Antibody Fv variants against a bacterial DUF2007 domain-containing protein

Target, a DUF2007 domain-containing protein: MKDFEKIVVLENEVEASLMESILKERNIPHRMRTYHDLAYNGLFQFQKGWGHVEAPNNFKDEILTIYEDLKT

Starting Fv, with the heavy chain (HC) and light chain (LC) each numbered sequentially: VH: QVQLVQSGAEVKKPGASVKVSCKASGYTFTKHYINWMRQAPGQGLEWMGWIFPSSGNTTYADKFQGRVTFTLDTSISTAYMELSRLRSDDTAVYYCARPELGYFNYRSFDIWGQGTLVTVSS VL: DVVMTQSPLSLPVTLGQPASISCRSSQSLLFSDGKNLLHWYLQKPGQSPQLLIYEASNRASGVPDRFSGSGSGTDFTLKISRVEAEDVGVYYCMQSLGGQTTFGQGTKLEIK

Backbone model:
């Protein structure tokens, strides 16, 4: 129902796996988008990290707080 | 100074509801989960669930699902726990607490409120 | 749900002697980042619980070094090297893995 937007870029597969696990456990709506999808469109792009999390905006601060805590 | 200050003791009859407040100060209220626990007289601690202030996202312990509601007033940095259809075995001290950095599943509770005694008696 | 079992439930100790409290979980508390999500609290008489040890072995700020935690997976221990009068109270272990947080039953430490 709510529009999903890009919330945070994840640096590697370990972060992505941890984030997805936590987001599922907390019932936070999300989509995990990897840079694999970008590579298949035939463009040369240098993308830092693994990809990003998309979610409704009202969960933005919660997702950012979880990610900040993960990195420390 | 970081603290959680709770509302005063309450006496209720069976079947009533109670709403306990938990006012936060000394930190950014919207960046930390608020957890609720209770402790019946002479008994151990029991977790009731959590709320994240900026999203309103909640989880309730299975035992309390359907009877407990967590709410907020972010303008005064206050969380509320309401427990309905009270029974005598709901007599307990109720606590609010926060995790260190808002990541509840990963961290312990470093700040606790002083507790609120709710007595349910006919 | 993860069941937390403490032993002993009552622990009389002579001042200056060591004390040891066991906590066992029905499931491993090892999180995928390598941390054990097991924490210890002390509730002194008439007070709110206070954090002693987080993530099995880390002392919280202001906690004396006579307190130490150890263990991994399902078996955890809290040790006090020399019990002081201020250590009286009820000790709880708590797991924070998964969606349903649970506490052990508590261990009441008393000076004999």
């Amino acid at each position: 129902m709510k529009d999903f937007e890009k919330i945070v870029v994840l640096e590697n597969e370990v972060e992505a796996s941890l984030m997805e696990s936590i987001l599922k456990e907390r019932n936070i709506p999300h989509r995990m988008r990897t840079y694999h999808d970008l590579a298949y469109n035939g463009l040369f792009q240098f993308q830092k990290g693994w990809g990003h999390v998309e979610a409704p905006n009202n969960f933005k601060d919660e997702i950012l707080t979880i990610y900040e805590d993960l990195k420390t | 100074q970081v603290q959680l200050v709770q509302s005063g003791a309450e006496v209720k009859k069976p079947g009533a509801s109670v709403k306990v407040s938990c006012k936060a100060s000394g930190y950014t209220f919207t960046k930390h989960y608020i957890n609720w626990m209770r402790q019946a007289p002479g008994q151990g601690l029991e977790w009731m669930g959590w709320i994240f202030p900026s999203s309103g996202n909640t989880t309730y312990a299975d035992k309390f699902q359907g009877r407990v509601t967590f709410t907020l007033d972010t303008s005064i940095s206050t969380a509320y726990m309401e427990l309905s259809r009270l029974r005598s075995d709901d007599t307990a001290v109720y606590y609010c607490a926060r995790p260190e950095l808002g990541y509840f599943n990963y961290r312990s509770f470093d700040i606790w409120g002083q507790g609120t005694l709710v007595t349910v008696s006919s | 749900d993860v069941v937390m079992t403490q032993s002993p439930l009552s622990l009389p100790v002579t001042l200056g002697q060591p004390a040891s409290i066991s906590c066992r979980s029905s499931q491993s508390l090892l999180f995928s980042d390598g941390k054990n999500l097991l924490h210890w609290y002390l509730q002194k008489p008439g007070q709110s619980p206070q954090l002693l040890i987080y993530e099995a072995s880390n002392r919280a700020s202001g906690v004396p070094d006579r307190f130490s935690g150890s263990g991994s997976g399902t078996d955890f221990t809290l040790k006090i090297s020399r019990v002081e009068a201020e250590d009286v109270g009820v000790y709880y272990c708590m797991q924070s893995l998964g969606g349903q947080t649970t506490f052990g039953q508590g261990t009441k430490l008393e000076i004999k």

All structures and binding outcomes here are predicted rather than measured.

1. The first candidate combines HC Tyr106Met in CDR-H3 with LC Ser32Ile/Asp33Asn in CDR-L1. In the starting Fv, the initial reference, HC Tyr106 has no stable contact, LC Ser32 grazes target Leu18 and LC Asp33 rests against it. Together the changes are predicted to strengthen binding, and this candidate becomes the reference on which further changes are made. HC Met106 lies against target Thr65, Ile66 and Asp69, with a backbone hydrogen bond to Asp69, while LC Ile32 and Asn33 both meet target Leu18. Better burial of nonpolar helix surface is the likely benefit, though no single change can be credited.

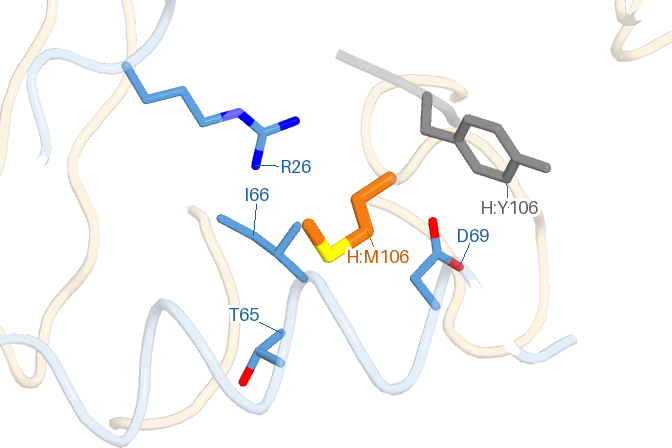
HC Tyr106Met near target Arg26, Thr65, Ile66 and Asp69, with the old binder overlaid on the new pose, the old side chain gray, the new one orange and target residues blue. Only one of the repeated predictions is pictured each time, with dashes for its possible hydrogen bonds; the text counts only contacts that most of the models share.

2. HC Lys31Gln/Ser54Asn is paired with LC Gly98Tyr. The HC Lys31 backbone hydrogen-bonds to target Thr65, HC Ser54 skims target Asn58, Asp61 and Glu62, and LC Gly98 just reaches target Glu25. Predicted affinity is far lower than for the reference. No reliable pose emerges, so contacts cannot identify the cause.

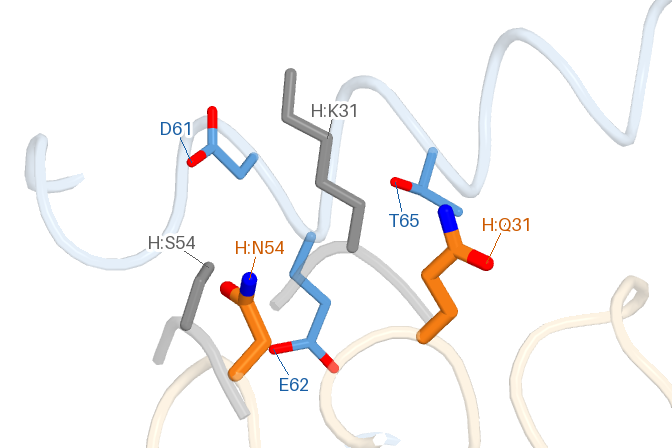
HC Lys31Gln/Ser54Asn with target Asp61, Glu62 and Thr65.

3. LC Ile32Trp enlarges a CDR-L1 side chain that sits against target Leu18. The candidate underperforms in silico. Tryptophan keeps that contact and reaches target Leu70, but LC Asn33 loses its packing against target Leu18. The bulky ring may gain its reach at its neighbor's expense.

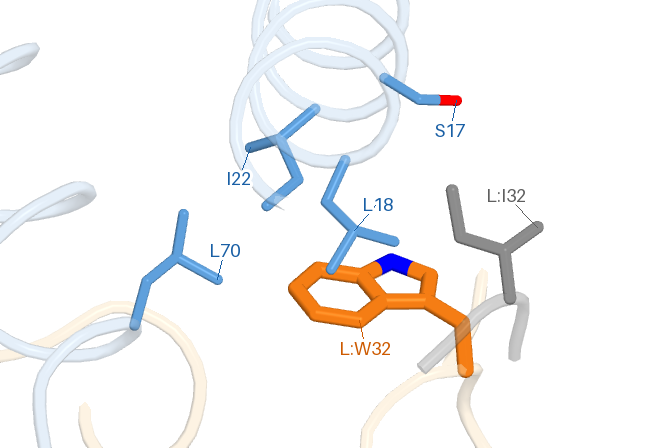
LC Ile32Trp with target Ser17, Leu18, Ile22 and Leu70.

4. HC Ser55Thr/Met106Phe/Arg107Leu alters CDR-H2 and CDR-H3. HC Ser55 touches target Phe59 and hydrogen-bonds to Glu62; HC Met106 covers target Thr65, Ile66 and Asp69; HC Arg107 forms a salt bridge with target Glu25 while lying near the like-charged Arg26. The combination is predicted to be severely damaging. The complex cannot be modelled confidently, leaving crowding and loss of the salt bridge as unconfirmed explanations.

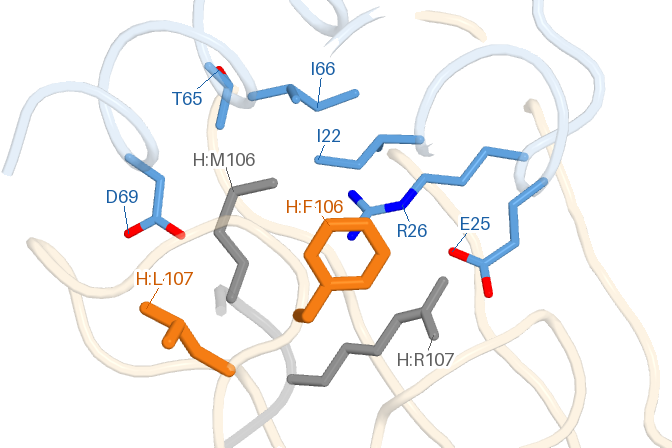
HC Met106Phe/Arg107Leu overlaid on the reference pose, with target Glu25, Arg26, Ile66 and Asp69.

5. This candidate carries HC Ser54Leu/Arg107Met and LC Gly99Pro. HC Ser54 lies at the fringe of the interface, while target Glu25 pairs with HC Arg107 and hydrogen-bonds to the LC Gly99 backbone in CDR-L3. It is a much poorer predicted binder, with no dependable pose. Methionine lacks a charge and proline a backbone NH, so target Glu25 may lose its partners, although the changes are not separated.

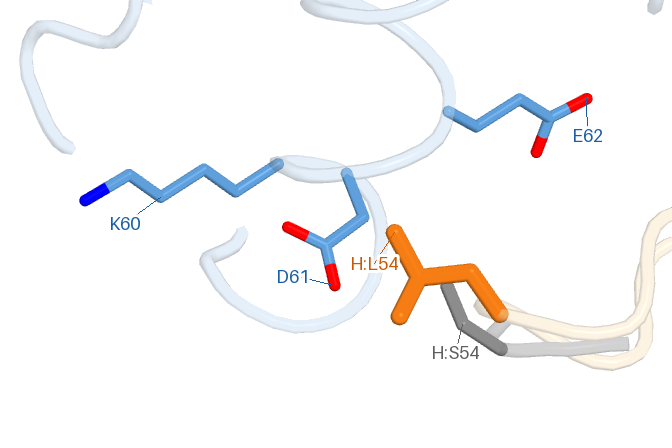
HC Ser54Leu overlaid on the reference pose, with target Lys60, Asp61 and Glu62.

6. HC Ser55Tyr replaces the small CDR-H2 residue that contacts target Phe59 and hydrogen-bonds to Glu62. This change alone is predicted to weaken binding greatly. The placement of the Fv becomes uncertain. Tyrosine retains a hydroxyl but carries it beyond a large ring, which probably cannot fit where serine does.

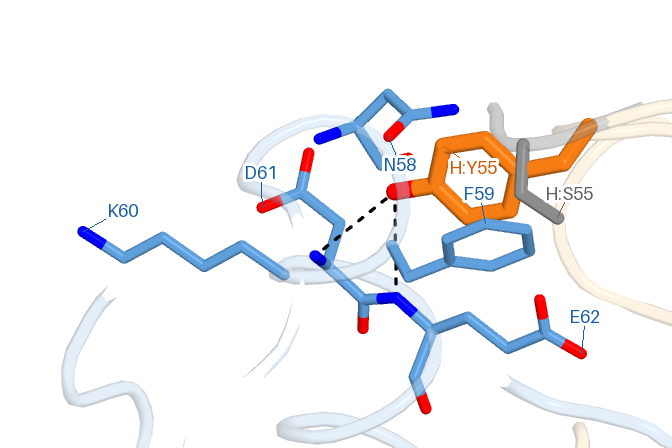
HC Ser55Tyr with target Asn58, Phe59, Lys60, Asp61 and Glu62.

7. LC Phe31Met exchanges a CDR-L1 ring lying across target Leu18 and Ile22 for a flexible nonpolar chain. Predicted affinity is higher, and the change enters the reference. LC Met31 contacts only target Leu18, while LC Ile32 now also reaches target Val14. The slimmer side chain may let the loop settle more comfortably along the helix.

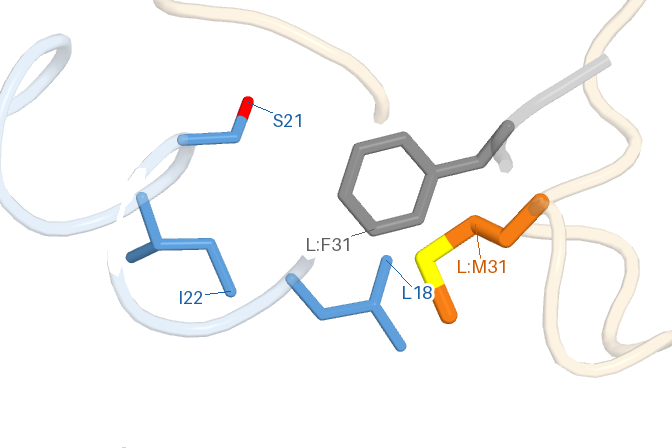
LC Phe31Met with target Leu18, Ser21 and Ile22.

8. HC Asn57Ser shortens a CDR-H2 residue that hydrogen-bonds to the target's Arg26 backbone and to Glu62, and nestles against Phe59 and Glu62. The candidate underperforms badly in silico. Serine keeps only the Glu62 bond. Elsewhere, HC Phe104 gains target Ile22, HC Met106 loses target Ile66, and HC Arg107 no longer sits near target Arg26. The asparagine amide seems to bridge two parts of the target that a hydroxyl cannot span.

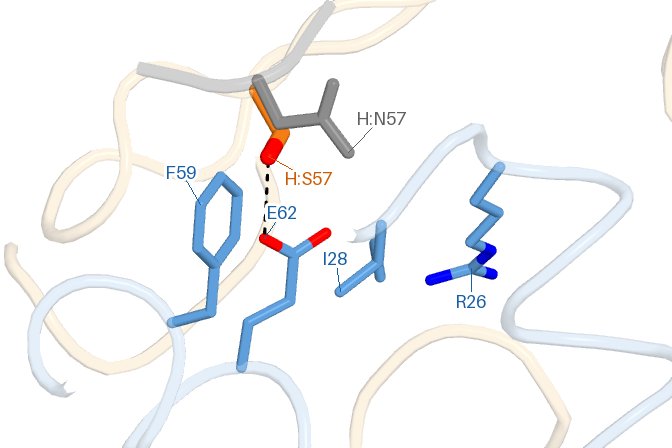
HC Asn57Ser with target Arg26, Ile28, Phe59 and Glu62.

9. HC Met106Lys accompanies LC Lys35Ser/Gly98Arg. In the reference, HC Met106 contacts target Ile22, Arg26, Ile66 and Asp69, LC Lys35 touches target Thr72, and LC Gly98 brushes target Glu25. The result is a poorer predicted binder. HC Lys106 engages only target Asp69, LC Ser35 has no lasting contact and LC Ile32 loses target Val14, although LC Arg98 leans on target Glu25. Lost nonpolar packing plausibly outweighs that gain, but the individual effects are unresolved.

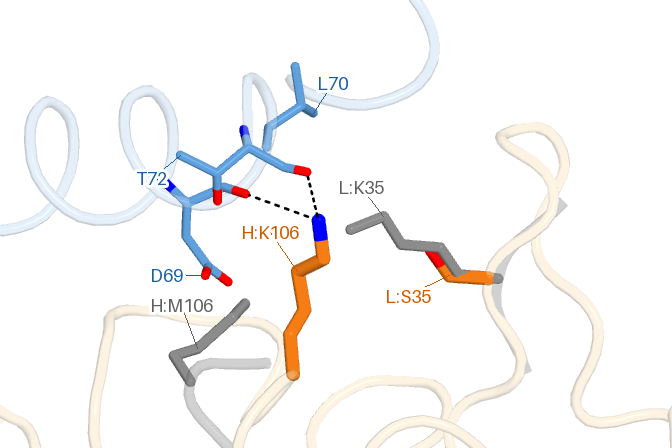
HC Met106Lys and LC Lys35Ser with target Asp69, Leu70 and Thr72, the old binder overlaid on the new pose.

10. HC Glu100Gly removes an acidic CDR-H3 side chain that makes no consistent target contact. The change is predicted to be advantageous and is carried into the reference. Glycine makes no steady contact either, but LC Lys35 gains a hydrogen bond to the target Asp69 backbone, and LC Glu55 comes near that same like-charged residue. The benefit is presumably indirect, through greater loop freedom or less negative charge facing an acidic surface.

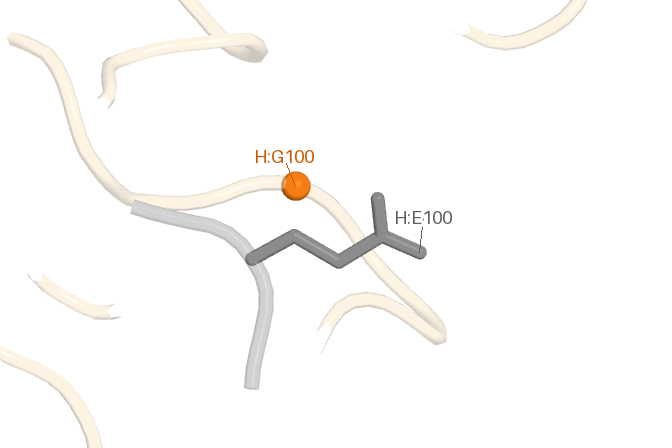
HC Glu100Gly, with no target residue near enough to be drawn.

11. HC Tyr33Met is combined with LC Leu30Val/Lys35Asn. HC Tyr33, in CDR-H1, hydrogen-bonds to target Arg26 and Glu62 and packs against both and Thr65. LC Lys35 bonds to the target backbone at Asp69 and Thr72, whereas LC Leu30 has no regular partner. Predicted affinity is much lower, and no trustworthy pose is obtained. Removal of the tyrosine ring and hydroxyl is a reasonable suspect, though the LC changes may contribute.

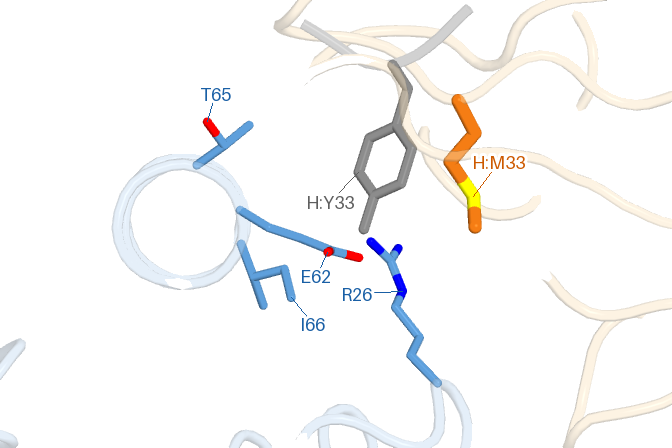
HC Tyr33Met with target Arg26, Glu62, Thr65 and Ile66.

12. HC Asn57Thr puts a branched hydroxyl side chain in place of the amide linking the target's Arg26 backbone, Phe59 and Glu62. It is predicted to weaken binding sharply. Only the Glu62 hydrogen bond survives at this position; HC Lys31 also loses target Asp61, and target Asp69 loses its HC Met106 packing and LC Lys35 bond. The parallel with serine suggests that the amide's reach and geometry matter beyond simple polarity.

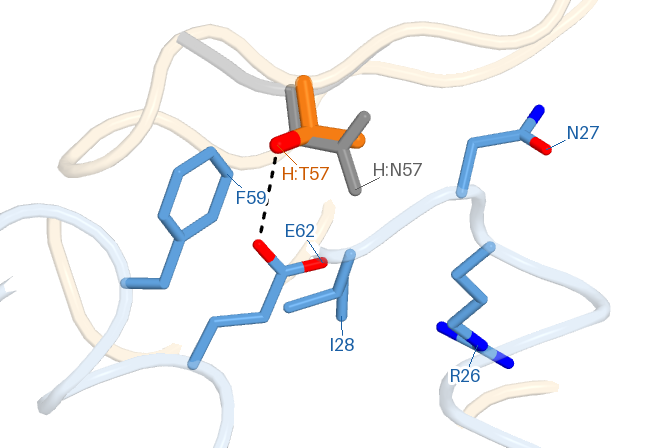
HC Asn57Thr with target Arg26, Asn27, Ile28, Phe59 and Glu62.

13. HC Trp50His/Ser55Ala comes with LC Ile32Met. HC Trp50 lies against target Arg26, HC Ser55 engages target Phe59 and Glu62, and LC Ile32 touches target Leu18. In silico, the candidate underperforms by a wide margin. HC His50 still meets target Arg26 and LC Met32 covers target Val14 and Leu18, but HC Ala55 keeps only target Phe59, and HC Lys31 leaves target Asp61. The missing hydrogen bond to target Glu62 and the smaller ring at HC 50 could each contribute.

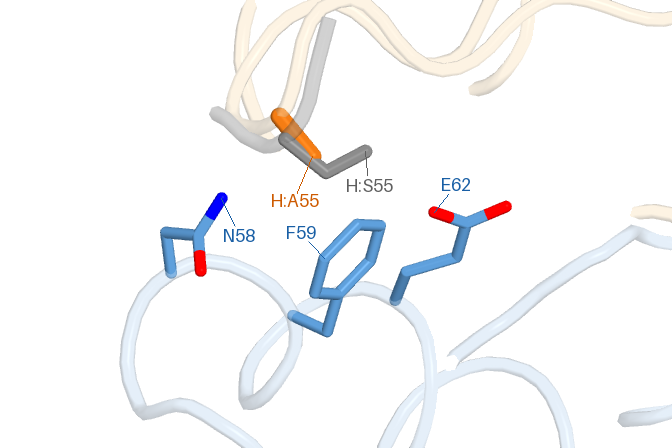
HC Ser55Ala with target Asn58, Phe59 and Glu62.

14. HC Met106Val places a short, branched residue where methionine contacts target Arg26, Ile66 and Asp69. Predicted affinity is lower. Valine holds no stable contact with the target, suggesting that nonpolar character is insufficient without methionine's length and flexibility.

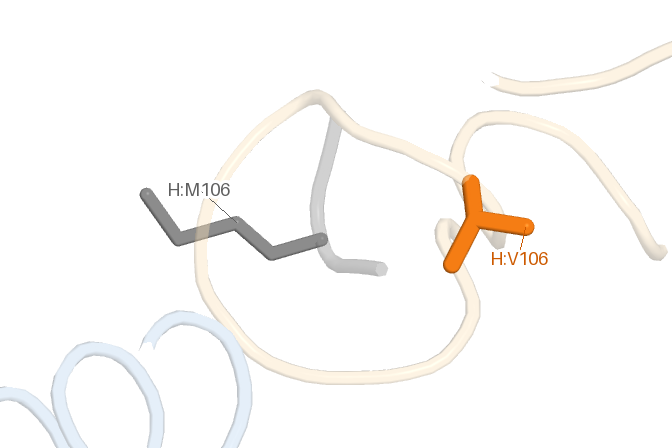
HC Met106Val, with the old binder overlaid on the new pose and no target residue within drawing range.

15. HC Thr30Tyr adds a ring at a CDR-H1 position with no persistent target contact. The change is predicted to be tolerated, with affinity about level, and the reference is retained. Tyrosine also finds no partner, which probably explains its neutrality. LC Met31 loses its contact with target Leu18 at no evident cost.

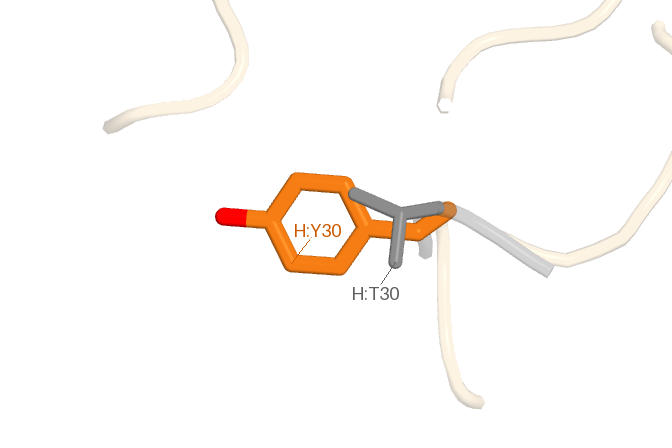
HC Thr30Tyr, with no target residue close enough to show.

16. HC Tyr33Asp/Trp50Asp/Met106Lys introduces charges at positions that all contact target Arg26. HC Tyr33 also engages target Glu62 and Thr65, and HC Met106 target Ile66 and Asp69. The set is predicted to be highly damaging. Both aspartates form salt bridges with target Arg26, but HC Lys106 brings a like charge beside it and the pose shifts. HC Lys31 and Phe52 lose target Asp61, and LC Lys35 loses target Asp69. Charge pairing apparently cannot replace the aromatic and methionine packing in this combination.

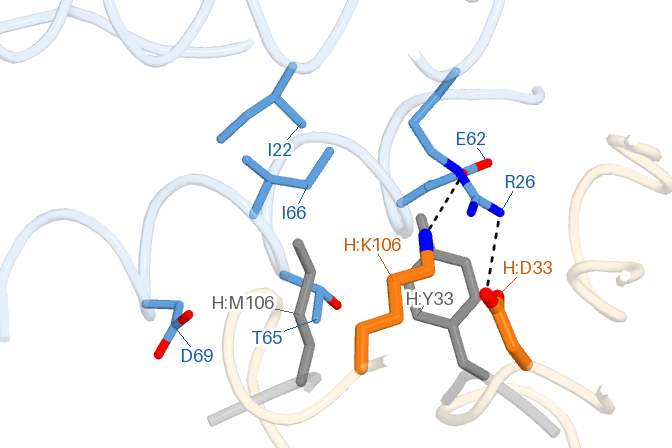
HC Tyr33Asp/Met106Lys with target Arg26, Glu62, Thr65, Ile66 and Asp69.

17. LC Asn33Ser trims a CDR-L1 side chain resting on target Leu18. This yields a poorer predicted binder. Serine only grazes the leucine, which LC Met31 also loses, and target Asp69 loses its HC Met106 packing and LC Lys35 bond. Asparagine may therefore help seat the surrounding loops as well as supplying its own contact.

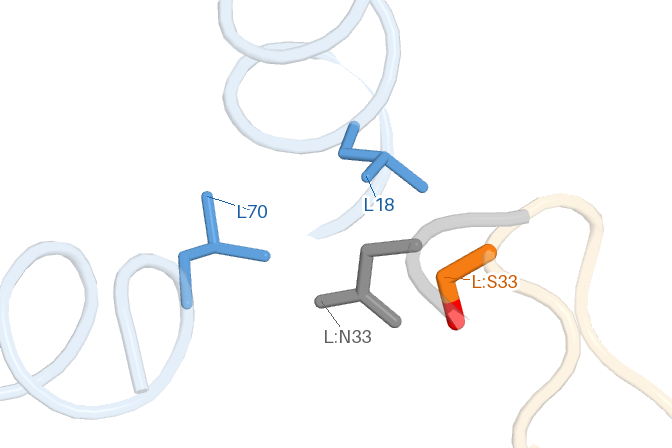
LC Asn33Ser with target Leu18 and Leu70.

18. HC Phe52Ser removes a CDR-H2 ring spread over target Asp61, Glu62 and Thr65. Binding is predicted to weaken substantially. Serine hydrogen-bonds to target Glu62, but the pose moves: HC Tyr33 loses its bond to target Arg26, HC Asn57 its bond to target Glu62, and HC Lys31 its contact with target Asp61. The ring probably braces the neighboring polar network.

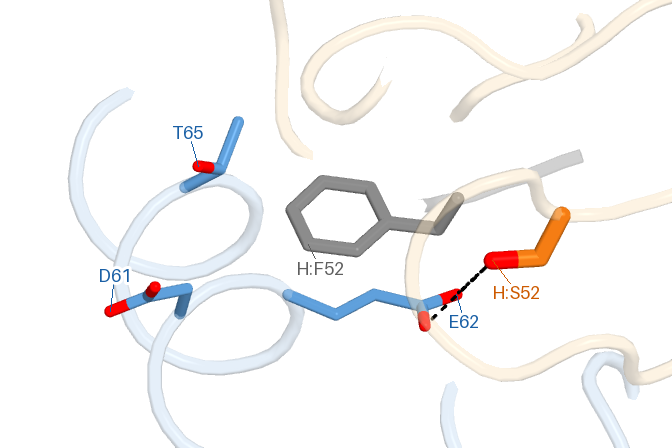
HC Phe52Ser with target Asp61, Glu62 and Thr65.

The best design overall is candidate 10, which carries HC Glu100Gly/Tyr106Met and LC Phe31Met/Ser32Ile/Asp33Asn. Its predicted affinity is far higher than that of the starting Fv, and its interface is modelled with confidence.

Final Fv: VH: QVQLVQSGAEVKKPGASVKVSCKASGYTFTKHYINWMRQAPGQGLEWMGWIFPSSGNTTYADKFQGRVTFTLDTSISTAYMELSRLRSDDTAVYYCARPGLGYFNMRSFDIWGQGTLVTVSS VL: DVVMTQSPLSLPVTLGQPASISCRSSQSLLMINGKNLLHWYLQKPGQSPQLLIYEASNRASGVPDRFSGSGSGTDFTLKISRVEAEDVGVYYCMQSLGGQTTFGQGTKLEIK

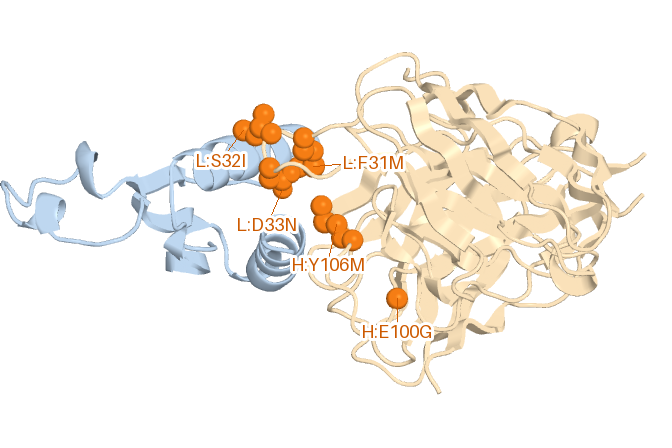
The whole final complex, with the target pale blue, the binder pale orange and side chains that differ from the start as orange spheres.

Against this target, the predictions favor an HC core of aromatic and compact polar residues around target Arg26 and Glu62. HC Tyr33 hydrogen-bonds to both, HC Trp50 covers the arginine and HC Phe52 lies over the glutamate and its helix. HC Ser55 and Asn57 add bonds to target Glu62, with the asparagine also reaching the target Arg26 backbone. Single changes support a ring at HC 52, a small residue at HC 55 and an amide at HC 57, while the evidence for HC 33 and 50 comes only from combinations.

Around this core, the predictions favor a long, flexible, nonpolar side chain at HC 106, facing target Ile66 and Asp69, and glycine over glutamate at HC 100. Target Leu18 is best served by the medium-sized, uncharged LC Met31, Ile32 and Asn33. At the edges, HC Phe104 meets target Glu68 and Thr72, LC Lys35 bonds to the target backbone at Asp69 and Thr72, and the LC Gly98 and Gly99 backbones bond to target Glu25, though none of these is tested alone.

The predictions disfavor large rings at HC 55 or LC 32, shorter side chains at HC 52, 57 or 106 or LC 33, and trading core packing for charged groups, even when new salt bridges form.